# Editing a nanobody against BtuD

The target was BtuD, the ATP-binding protein of a cobalamin importer: MIFSLNNASYSYDGKKNVFENISFSLKKGETLCILGPNGIGKSTLIKCIANVFKLKNGTILIGNKNISSMSRTEVAQRIGYVPQADMSVFSFSILDFVLLGRAPHLPFFSSPSEKDIIIAENAIINVGISHLMDRPVTEISGGEKQLALIARALAQEPDILLLDEPTSHLDFGNQVRILNLIDKLSRQGTSVIMSTHYPDHAFMSQKNVAIMLENDFIAQGTAEEVITKENMSLAYGIEVAIDHVSSVKRKVCLPL

The starting binder was a 120-residue nanobody: EVQLVESGGGLVQPGGSLRLSCTTSTSDRPIIMDGWYRQAPGKQRELVASIFFGIKIKYADSMKGRFTISRDNARNTVFLEMNNLTTEDTAVYYCNAIPLSGSLELYQYWGQGTQVTVSS

Co-folded model of the target and the binder:
């Protein structure tokens, strides 16, 4: 396993848990999609895995190493975190922005080497924005900014890519572009953990899905096993139709 | 915890010079970017100059040739030398620093600001 979370719990105040007893593991190149309504604790769980928050109980293993024995720099070499929130806008080029992902690999106040620049350039090419490489980050769209954020995380050369609601606040075309990129990265051997509140984005990932509700995972499995009428009623309080659409060869989730 | 301490602001006549300094205290995190911003009354905060990875310098176009940014890496101190000042340079000048975080979330830390006033 490239990643393991064992009996994890977290509480902001030490009293009421946001989640408890969550366990899962991930093999190299696997994707887990954490599905659930907004406000249920998905971002909190992602931040715990990213080592932004410290678990109340449980363990996180990256390969065979416990995250608690790792420095902040060592974690940043293994985990590429793509947050939901927009960062402050810098007057730097896309290349400079993506180069920030090399910082965990550099000594204090060193410049990026030619190797680091090549890694950043390759990450930019991989997400499909090479034509924007010299463009200021202030002059690109929200969808292009999301791709640049993913490229920055890839420049870290992580074992695991964490994406917190990577499709939120994007138009339909950009949502599809992001989901297609995630699928491409998974096929290239990148392990991915992403969150979403959209059931169809979980179907489009066509990987492992966990539904987070209340303070636990209520179901884990393939998207087809997990995204059912019963589970959508439990999680979202609505009635849905789930049908196979032959033209795209997958199930879709439609409100009634 | 990150703390930024600014100094060097004050009142100066047009054509004069000032040197601002800012020391960033942190126990064990490298600073990946730091520099200076300014904000005139009723205007947006704007970049003056920044240093990326301790060596790549960027200046706002309006400061061409008048302002110089530099660093003392051993002291974690960034300087802004401001020459040939005009009344349009009157603003609160803020030191800014971004330390390395384990998750690469870019947390910007700001000083409280130092007033620069250019008046005859």
């Amino acid at each position: 396993m490239i990643f393991s979370l064992n009996n994890a719990s977290y509480s902001y105040d030490g009293k009421k848990n946001v989640f408890e007893n969550i366990s899962f593991s991930l093999k190299k190149g696997e994707t887990l999609c954490i599905l659930g309504p907004n406000g249920i604790g998905k971002s909190t769980l992602i931040k715990c895995i990213a080592n932004v928050f410290k678990l109340k109980n449980g363990t996180i293993l990256i390969g065979n190493k416990n995250i608690s024995s790792m420095s902040r720099t060592e974690v940043a070499q293994r985990i590429g975190y793509v947050p939901q929130a927009d960062m402050s806008v810098f007057s730097f080029s896309i290349l400079d922005f993506v180069l920030l992902g090399r910082a965990p690999h550099l000594p204090f106040f060193s410049s990026p080497s030619e190797k680091d620049i090549i890694i950043a350039e390759n990450a930019i090419i991989n997400v499909g924005i090479s034509h924007l490489m010299d463009r200021p980050v202030t002059e690109i769209s929200g969808g292009e900014k999301q791709l640049a954020l993913i490229a920055r995380a890839l420049a870290q050369e992580p074992d695991i890519l964490l994406l917190d609601e990577p499709t939120s606040h994007l138009d339909f075309g950009n949502q599809v572009r992001i989901l297609n990129l995630i699928d491409k990265l998974s096929r290239q051997g990148t392990s991915v953990i992403m969150s979403t509140h959209y059931p169809d984005h979980a179907f489009m990932s066509q990987k492992n899905v966990a539904i987070m509700l209340e303070n636990d995972f209520i179901a884990q499995g393939t998207a087809e096993e997990v995204i059912t009428k019963e589970n959508m009623s439990l999680a979202y309080g609505i009635e849905v139709a789930i049908d196979h659409v032959s033209s795209v060869k997958r199930k879709v989730c439609l409100p009634l | 915890e990150v703390q930024l301490v600014e100094s060097g602001g004050g009142l100066v006549q047009p054509g004069g010079s000032l040197r601002l300094s800012c020391t960033t205290s942190t126990s064990d995190r490298p600073i990946i970017m730091d520099g200076w911003y300014r904000q005139a009354p009723g205007k947006q905060r704007e970049l003056v100059a920044s240093i990326f990875f301790g060596i790549k310098i960027k200046y706002a176009d309006s400061m061409k040739g008048r302002f110089t940014i530099s660093r003392d890496n051993a002291r974690n101190t960034v300087f802004l030398e401001m020459n040939n000042l005009t009344t349009e340079d009157t603003a609160v000048y803020y030191c800014n620093a971004i330390p390395l975080s384990g998750s690469l979330e870019l947390y910007q830390y700001w000083g409280q600001g130092t007033q620069v006033t250019v008046s005859s």

Residues are numbered sequentially along each chain, not by an antibody scheme. All structures and effects described here are a model's predictions, plausible but untested by experiment.

## The site

The nanobody lay across helices and loops of the target. Hydrophobic target residues, including Phe90, Phe92, Leu99, Leu100, Ala103 and Phe108, sat near the charged Arg72, Asp96 and Arg152. All three CDRs made contact. Each variant was built on the best design so far, the incumbent, and compared with it.

## S50E + S101I

The binder's Ser50, in CDR2, grazed target Phe92, and its Ser101, in CDR3, grazed target Ala76. Replacing both left the modelled interaction about as strong as before, so the starting design stayed.

Glu50 only brushed target Phe90, and Ile101 found no lasting partner. Neither larger side chain seemed to reach anything useful.

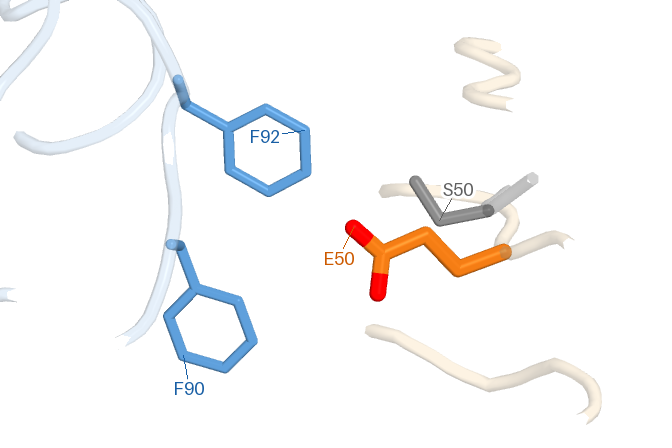
S50E near target Phe90 and Phe92, with the old side chain gray, the new one orange and target residues blue. Each close-up shows one of several predicted models, with close polar atoms joined by dashes; the text counts only contacts that most of the models share.

## I32V + L106Y

In CDR1, Ile32 lightly touched target Leu100 and Ala103, while Leu106 in CDR3 rested against target Phe90 and Leu100. The pair was expected to make little difference and was not kept.

Val32 settled against target Leu100. Tyr106 hydrogen-bonded to that residue's backbone and reached target Arg152, but left Phe90, and the binder's Ser103 and Leu104 lost some packing. Gains and losses may have cancelled.

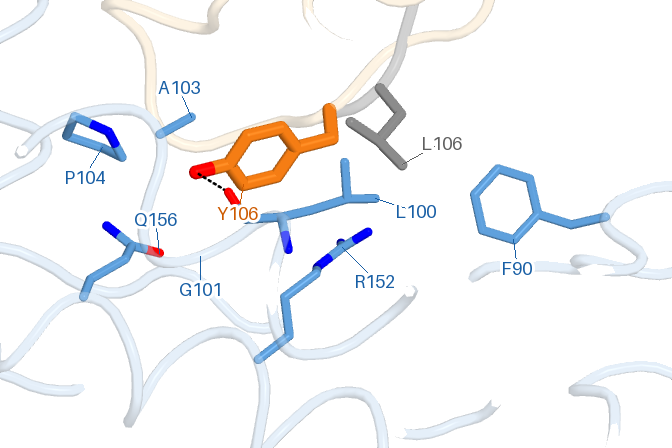
L106Y among target Phe90, Leu100 and Arg152.

## P30F + E105M

The binder's Pro30 lay against target Phe108, and its Glu105 against target Tyr81. Predicted binding hardly moved, and the incumbent stood.

Phe30 simply kept the proline's partner. Met105 added target Val52, while the binder's Ser103 slipped off Tyr81. Extra hydrophobic bulk apparently offered little here.

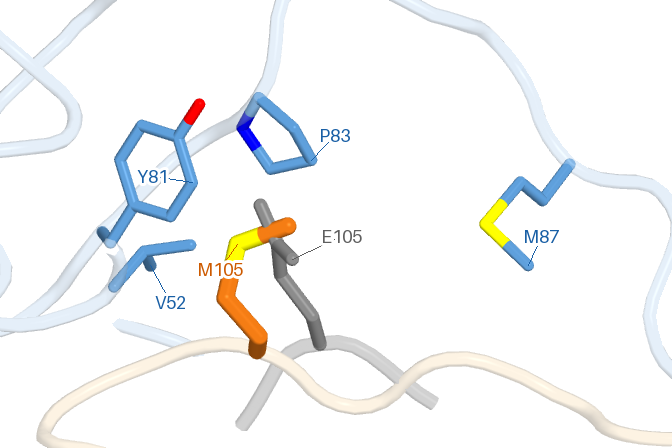
E105M beside target Val52 and Tyr81.

## D28M + L104G

Asp28 in CDR1 skimmed target Phe108. Leu104 in CDR3 touched target Gly101, Pro104 and Gln156, and its backbone hydrogen-bonded to target Arg152. The modelled interaction was essentially unchanged, and neither edit was retained.

Met28 remained peripheral. Gly104 gave up the side-chain packing but preserved the backbone bond, suggesting that the main chain mattered more at this position than the leucine did.

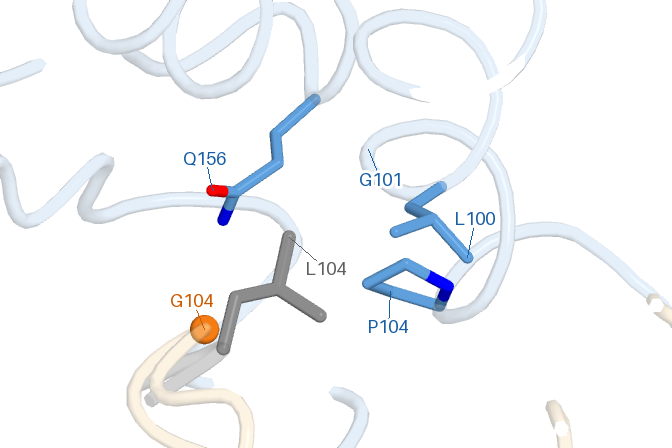
L104G near target Gly101, Pro104 and Gln156.

## K58P + L104Q

Lys58 in CDR2 leaned on target Phe92 and hydrogen-bonded to the backbone of target Ser91. The binder's Leu104 again started beside target Gly101, Pro104, Gln156 and Arg152. This variant was expected to hurt and was discarded.

The model could not place the binder reliably, leaving no contacts to interpret. Proline can disrupt a strand, and glutamine is costly to bury without partners, so either edit could have been responsible.

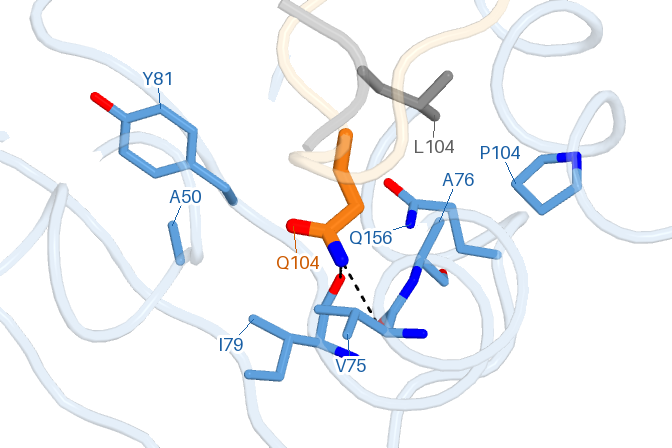
L104Q with target Tyr81, Pro104 and Gln156.

## P30R + I57A

The binder's Pro30 had target Phe108 as its partner, and its Ile57, in CDR2, had no persistent contact. With these edits the modelled interaction got stronger, and the variant became the incumbent.

Arg30 still lay against Phe108 and now hydrogen-bonded to the backbone of target Leu106, Pro107, Phe108 and Ser110. Arginine's spread of hydrogen-bond donors suits a loop with exposed carbonyls, which phenylalanine could not have engaged this way. Ala57 stayed out of contact, making Arg30 the likelier cause, although the edits were not separated.

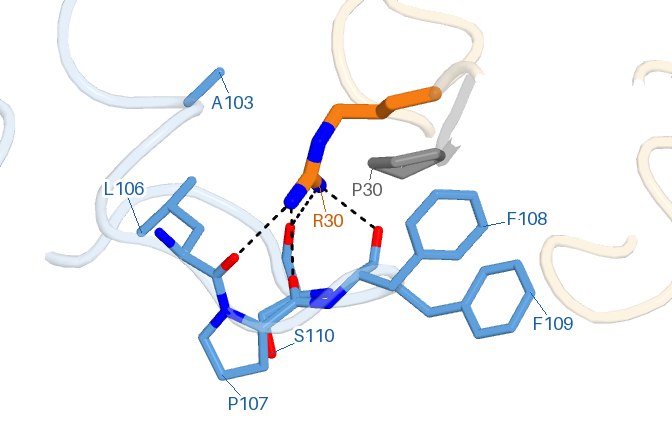
P30R at the target loop from Leu106 to Ser110.

## D28E + I32F

In the new incumbent, binder Asp28 formed a salt bridge with target Arg72, and binder Ile32 sat against target Leu100. The modelled interaction weakened, so both edits were dropped.

Glu28 kept the charge but only grazed Arg72. Phe32 added contact with target Phe92. The lost bridge or crowding by the ring may have outweighed that extra packing.

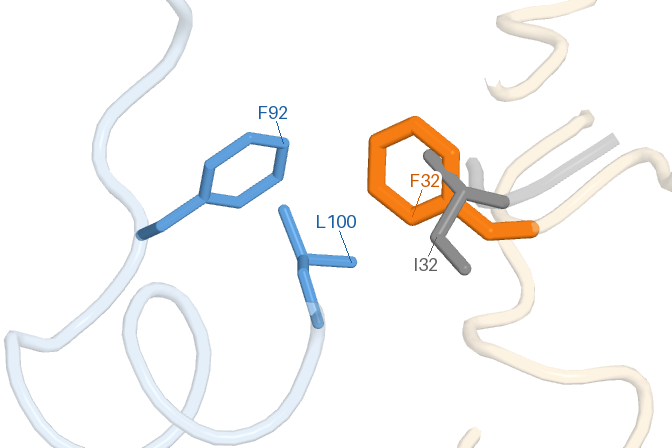
I32F beside target Phe92 and Leu100.

## F52K + Q108I

Phe52 in CDR2 nestled among target Phe92, Asp96 and Leu100, and Gln108 in CDR3 touched target Phe90. The pair was expected to hurt badly, and the incumbent remained.

No dependable binding arrangement emerged. Lysine might have paired with Asp96, but it replaced an aromatic ring with a charge in largely hydrophobic surroundings. That was a plausible cause, though Ile108 could have contributed.

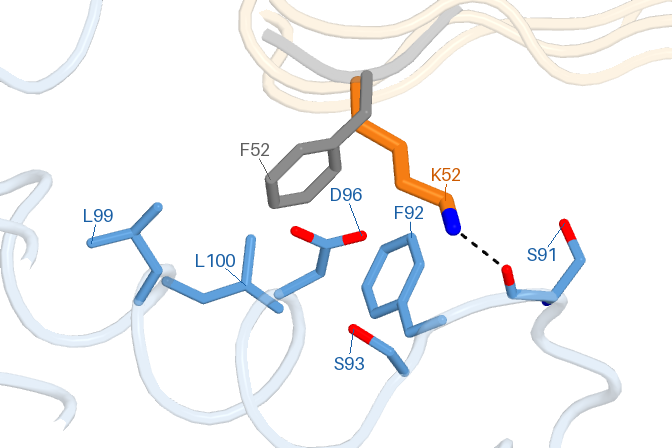
F52K among target Phe92, Asp96, Leu99 and Leu100.

## R29L + Q108E

The binder's Arg29 made only glancing contact with target Phe108, while its Gln108 lay against target Phe90. These edits were expected to help and were carried forward.

Leu29 and Glu108 made much the same contacts as their predecessors, which left the gain unexplained. Elsewhere, binder Arg30 bonded to the backbone of target Ala103 and binder Phe53 regained target Leu99, while the Asp28 bridge to target Arg72 disappeared. Lowering the binder's positive charge may have suited a site containing arginines.

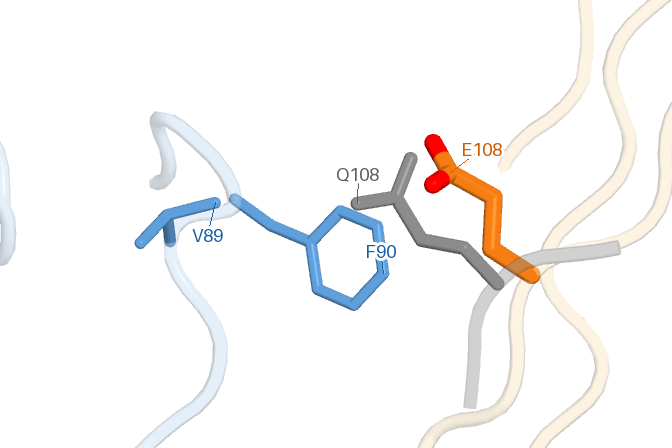
Q108E next to target Val89 and Phe90.

## S103P + L106V

Within CDR3, Ser103 brushed target Val52 and Arg72, and Leu106 spanned target Phe90, Phe92 and Leu100. The result was a weaker modelled interaction, and the variant was set aside.

Pro103 pressed against target Val52 and Tyr81, but Val106 lost both phenylalanines and scarcely reached Leu100. Since the larger tyrosine had been tolerated, valine was probably too short. Proline may also have constrained the loop.

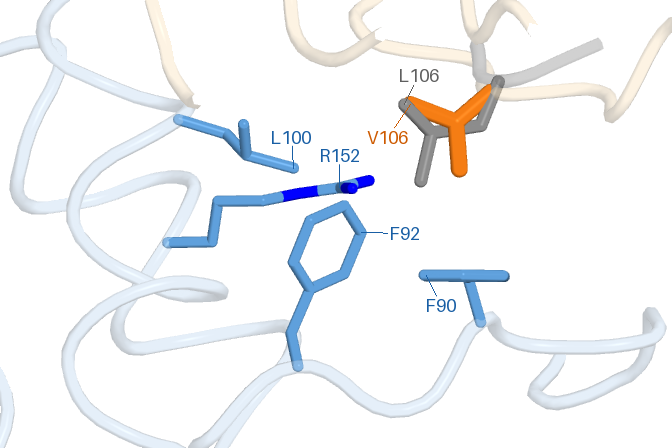
L106V facing target Phe90, Phe92 and Leu100.

## F53W + G102D

Phe53 in CDR2 sat among target Leu99, Leu100, Ala103, Leu106 and Pro112, with its backbone bonded to target Ser111. Gly102 in CDR3 just reached target Arg72 and Ala76. The modelled interaction strengthened, making this the incumbent.

Trp53 kept those contacts, leaned on Ser111 and hydrogen-bonded to the backbone of target Ser110, a bond the binder's Arg30 gave up. An indole offers both a broad nonpolar face and an NH donor. Asp102 formed a salt bridge with Arg72, so either edit, or both, could explain the gain.

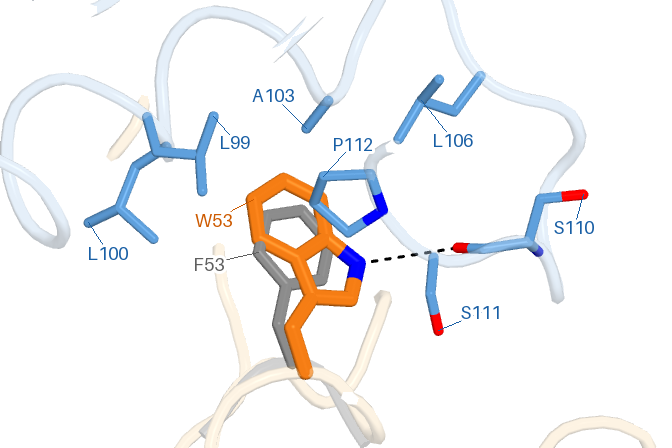
F53W among target Leu99, Ala103, Leu106, Ser110 and Pro112.

## F52Y + L104E

The binder's Phe52 contacted target Phe92, Asp96, Leu99 and Leu100. Its Leu104 lay against target Arg152 and Gln156, holding the backbone bond to Arg152. Together the edits were expected to hurt, and they were not adopted.

Tyr52 kept its packing and added a hydrogen bond to the Asp96 backbone. Glu104 shifted to target Tyr81, Pro83 and Met87, abandoning the Arg152 bond that even glycine had preserved. Binder Leu106 also lost target Phe90. A displaced CDR3 was a likely cause, though the cost of burying tyrosine's hydroxyl could not be excluded.

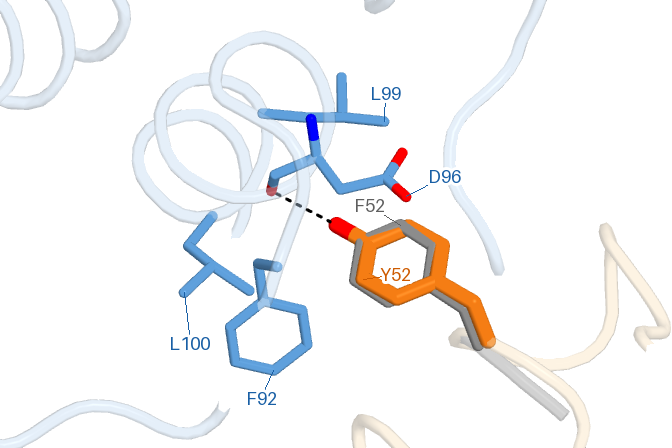
F52Y with target Phe92, Asp96, Leu99 and Leu100.

## D28H + R30M

In CDR1, Asp28 grazed target Phe108, and Arg30 hydrogen-bonded to the backbone of target Ala103, Leu106, Pro107 and Phe108. Predicted binding got weaker, so the incumbent held.

His28 was as marginal as the aspartate. Met30 touched Ala103 and Leu106 but made none of the hydrogen bonds, supporting the idea that arginine's polar tip mattered more than its length.

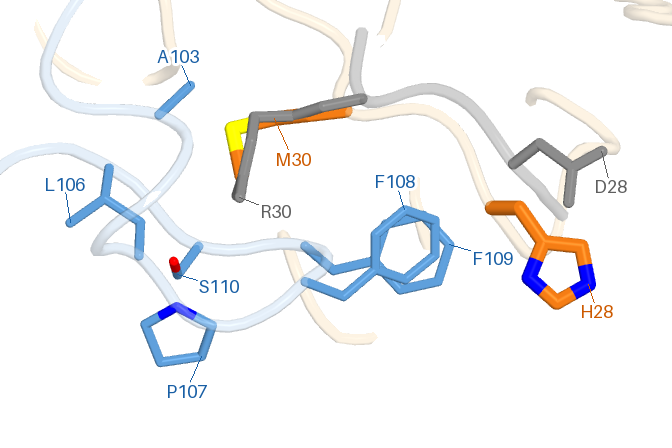
R30M, from the D28H + R30M variant, at target Ala103 and the Leu106 to Ser110 loop.

## I32V + M33Q

The binder's Ile32 touched target Phe92 and Leu100, and its Met33 also touched Phe92. This pair was expected to help, and it replaced the incumbent.

Val32 retained only Leu100, and Gln33 stayed against Phe92, so no new contact explained the improvement. I32V had earlier appeared in a neutral variant, but with another partner edit and background, so M33Q could not be given sole credit.

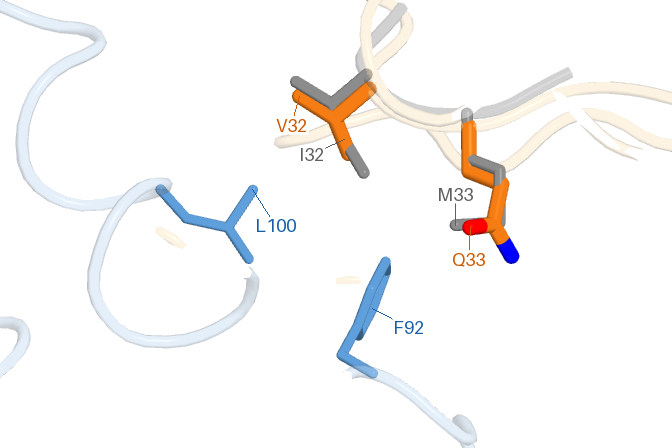
I32V + M33Q beside target Phe92 and Leu100.

## The final design

The best design carried R29L + P30R + I32V + M33Q + F53W + I57A + G102D + Q108E: EVQLVESGGGLVQPGGSLRLSCTTSTSDLRIVQDGWYRQAPGKQRELVASIFWGIKAKYADSMKGRFTISRDNARNTVFLEMNNLTTEDTAVYYCNAIPLSDSLELYEYWGQGTQVTVSS

Its modelled interaction was far stronger than that of the start, and the interface was predicted with confidence. Binder Asp102 still touched target Arg72, though without a clear salt bridge.

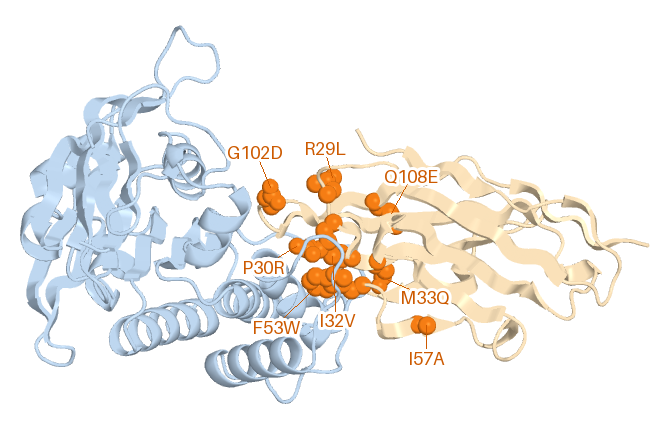
The final complex, with the target pale blue, the binder pale orange and side chains that differ from the start as orange spheres.

## What this target wants

The predictions favored hydrophobic cover for target Phe90, Phe92, Leu99 and Leu100, supplied by the binder's Phe52, Trp53, Ile98 and Leu106, with a compact side chain at binder position 32. They also favored hydrogen-bond donors facing the target backbone from Ala103 to Ser110, notably binder Arg30 and Trp53. Around this core, the preferred design paired binder Lys56 with target Asp96, placed binder Asp102 by target Arg72, and kept the backbone of binder residue 104 bonded to target Arg152.

Changes to avoid in the binder included a charge at 52, loss of the donors at 30, a bulky ring at 32, a short side chain at 106, glutamine or glutamate at 104, and proline at 58 or 103. Each was tested alongside another edit, so these cautions remain inferences.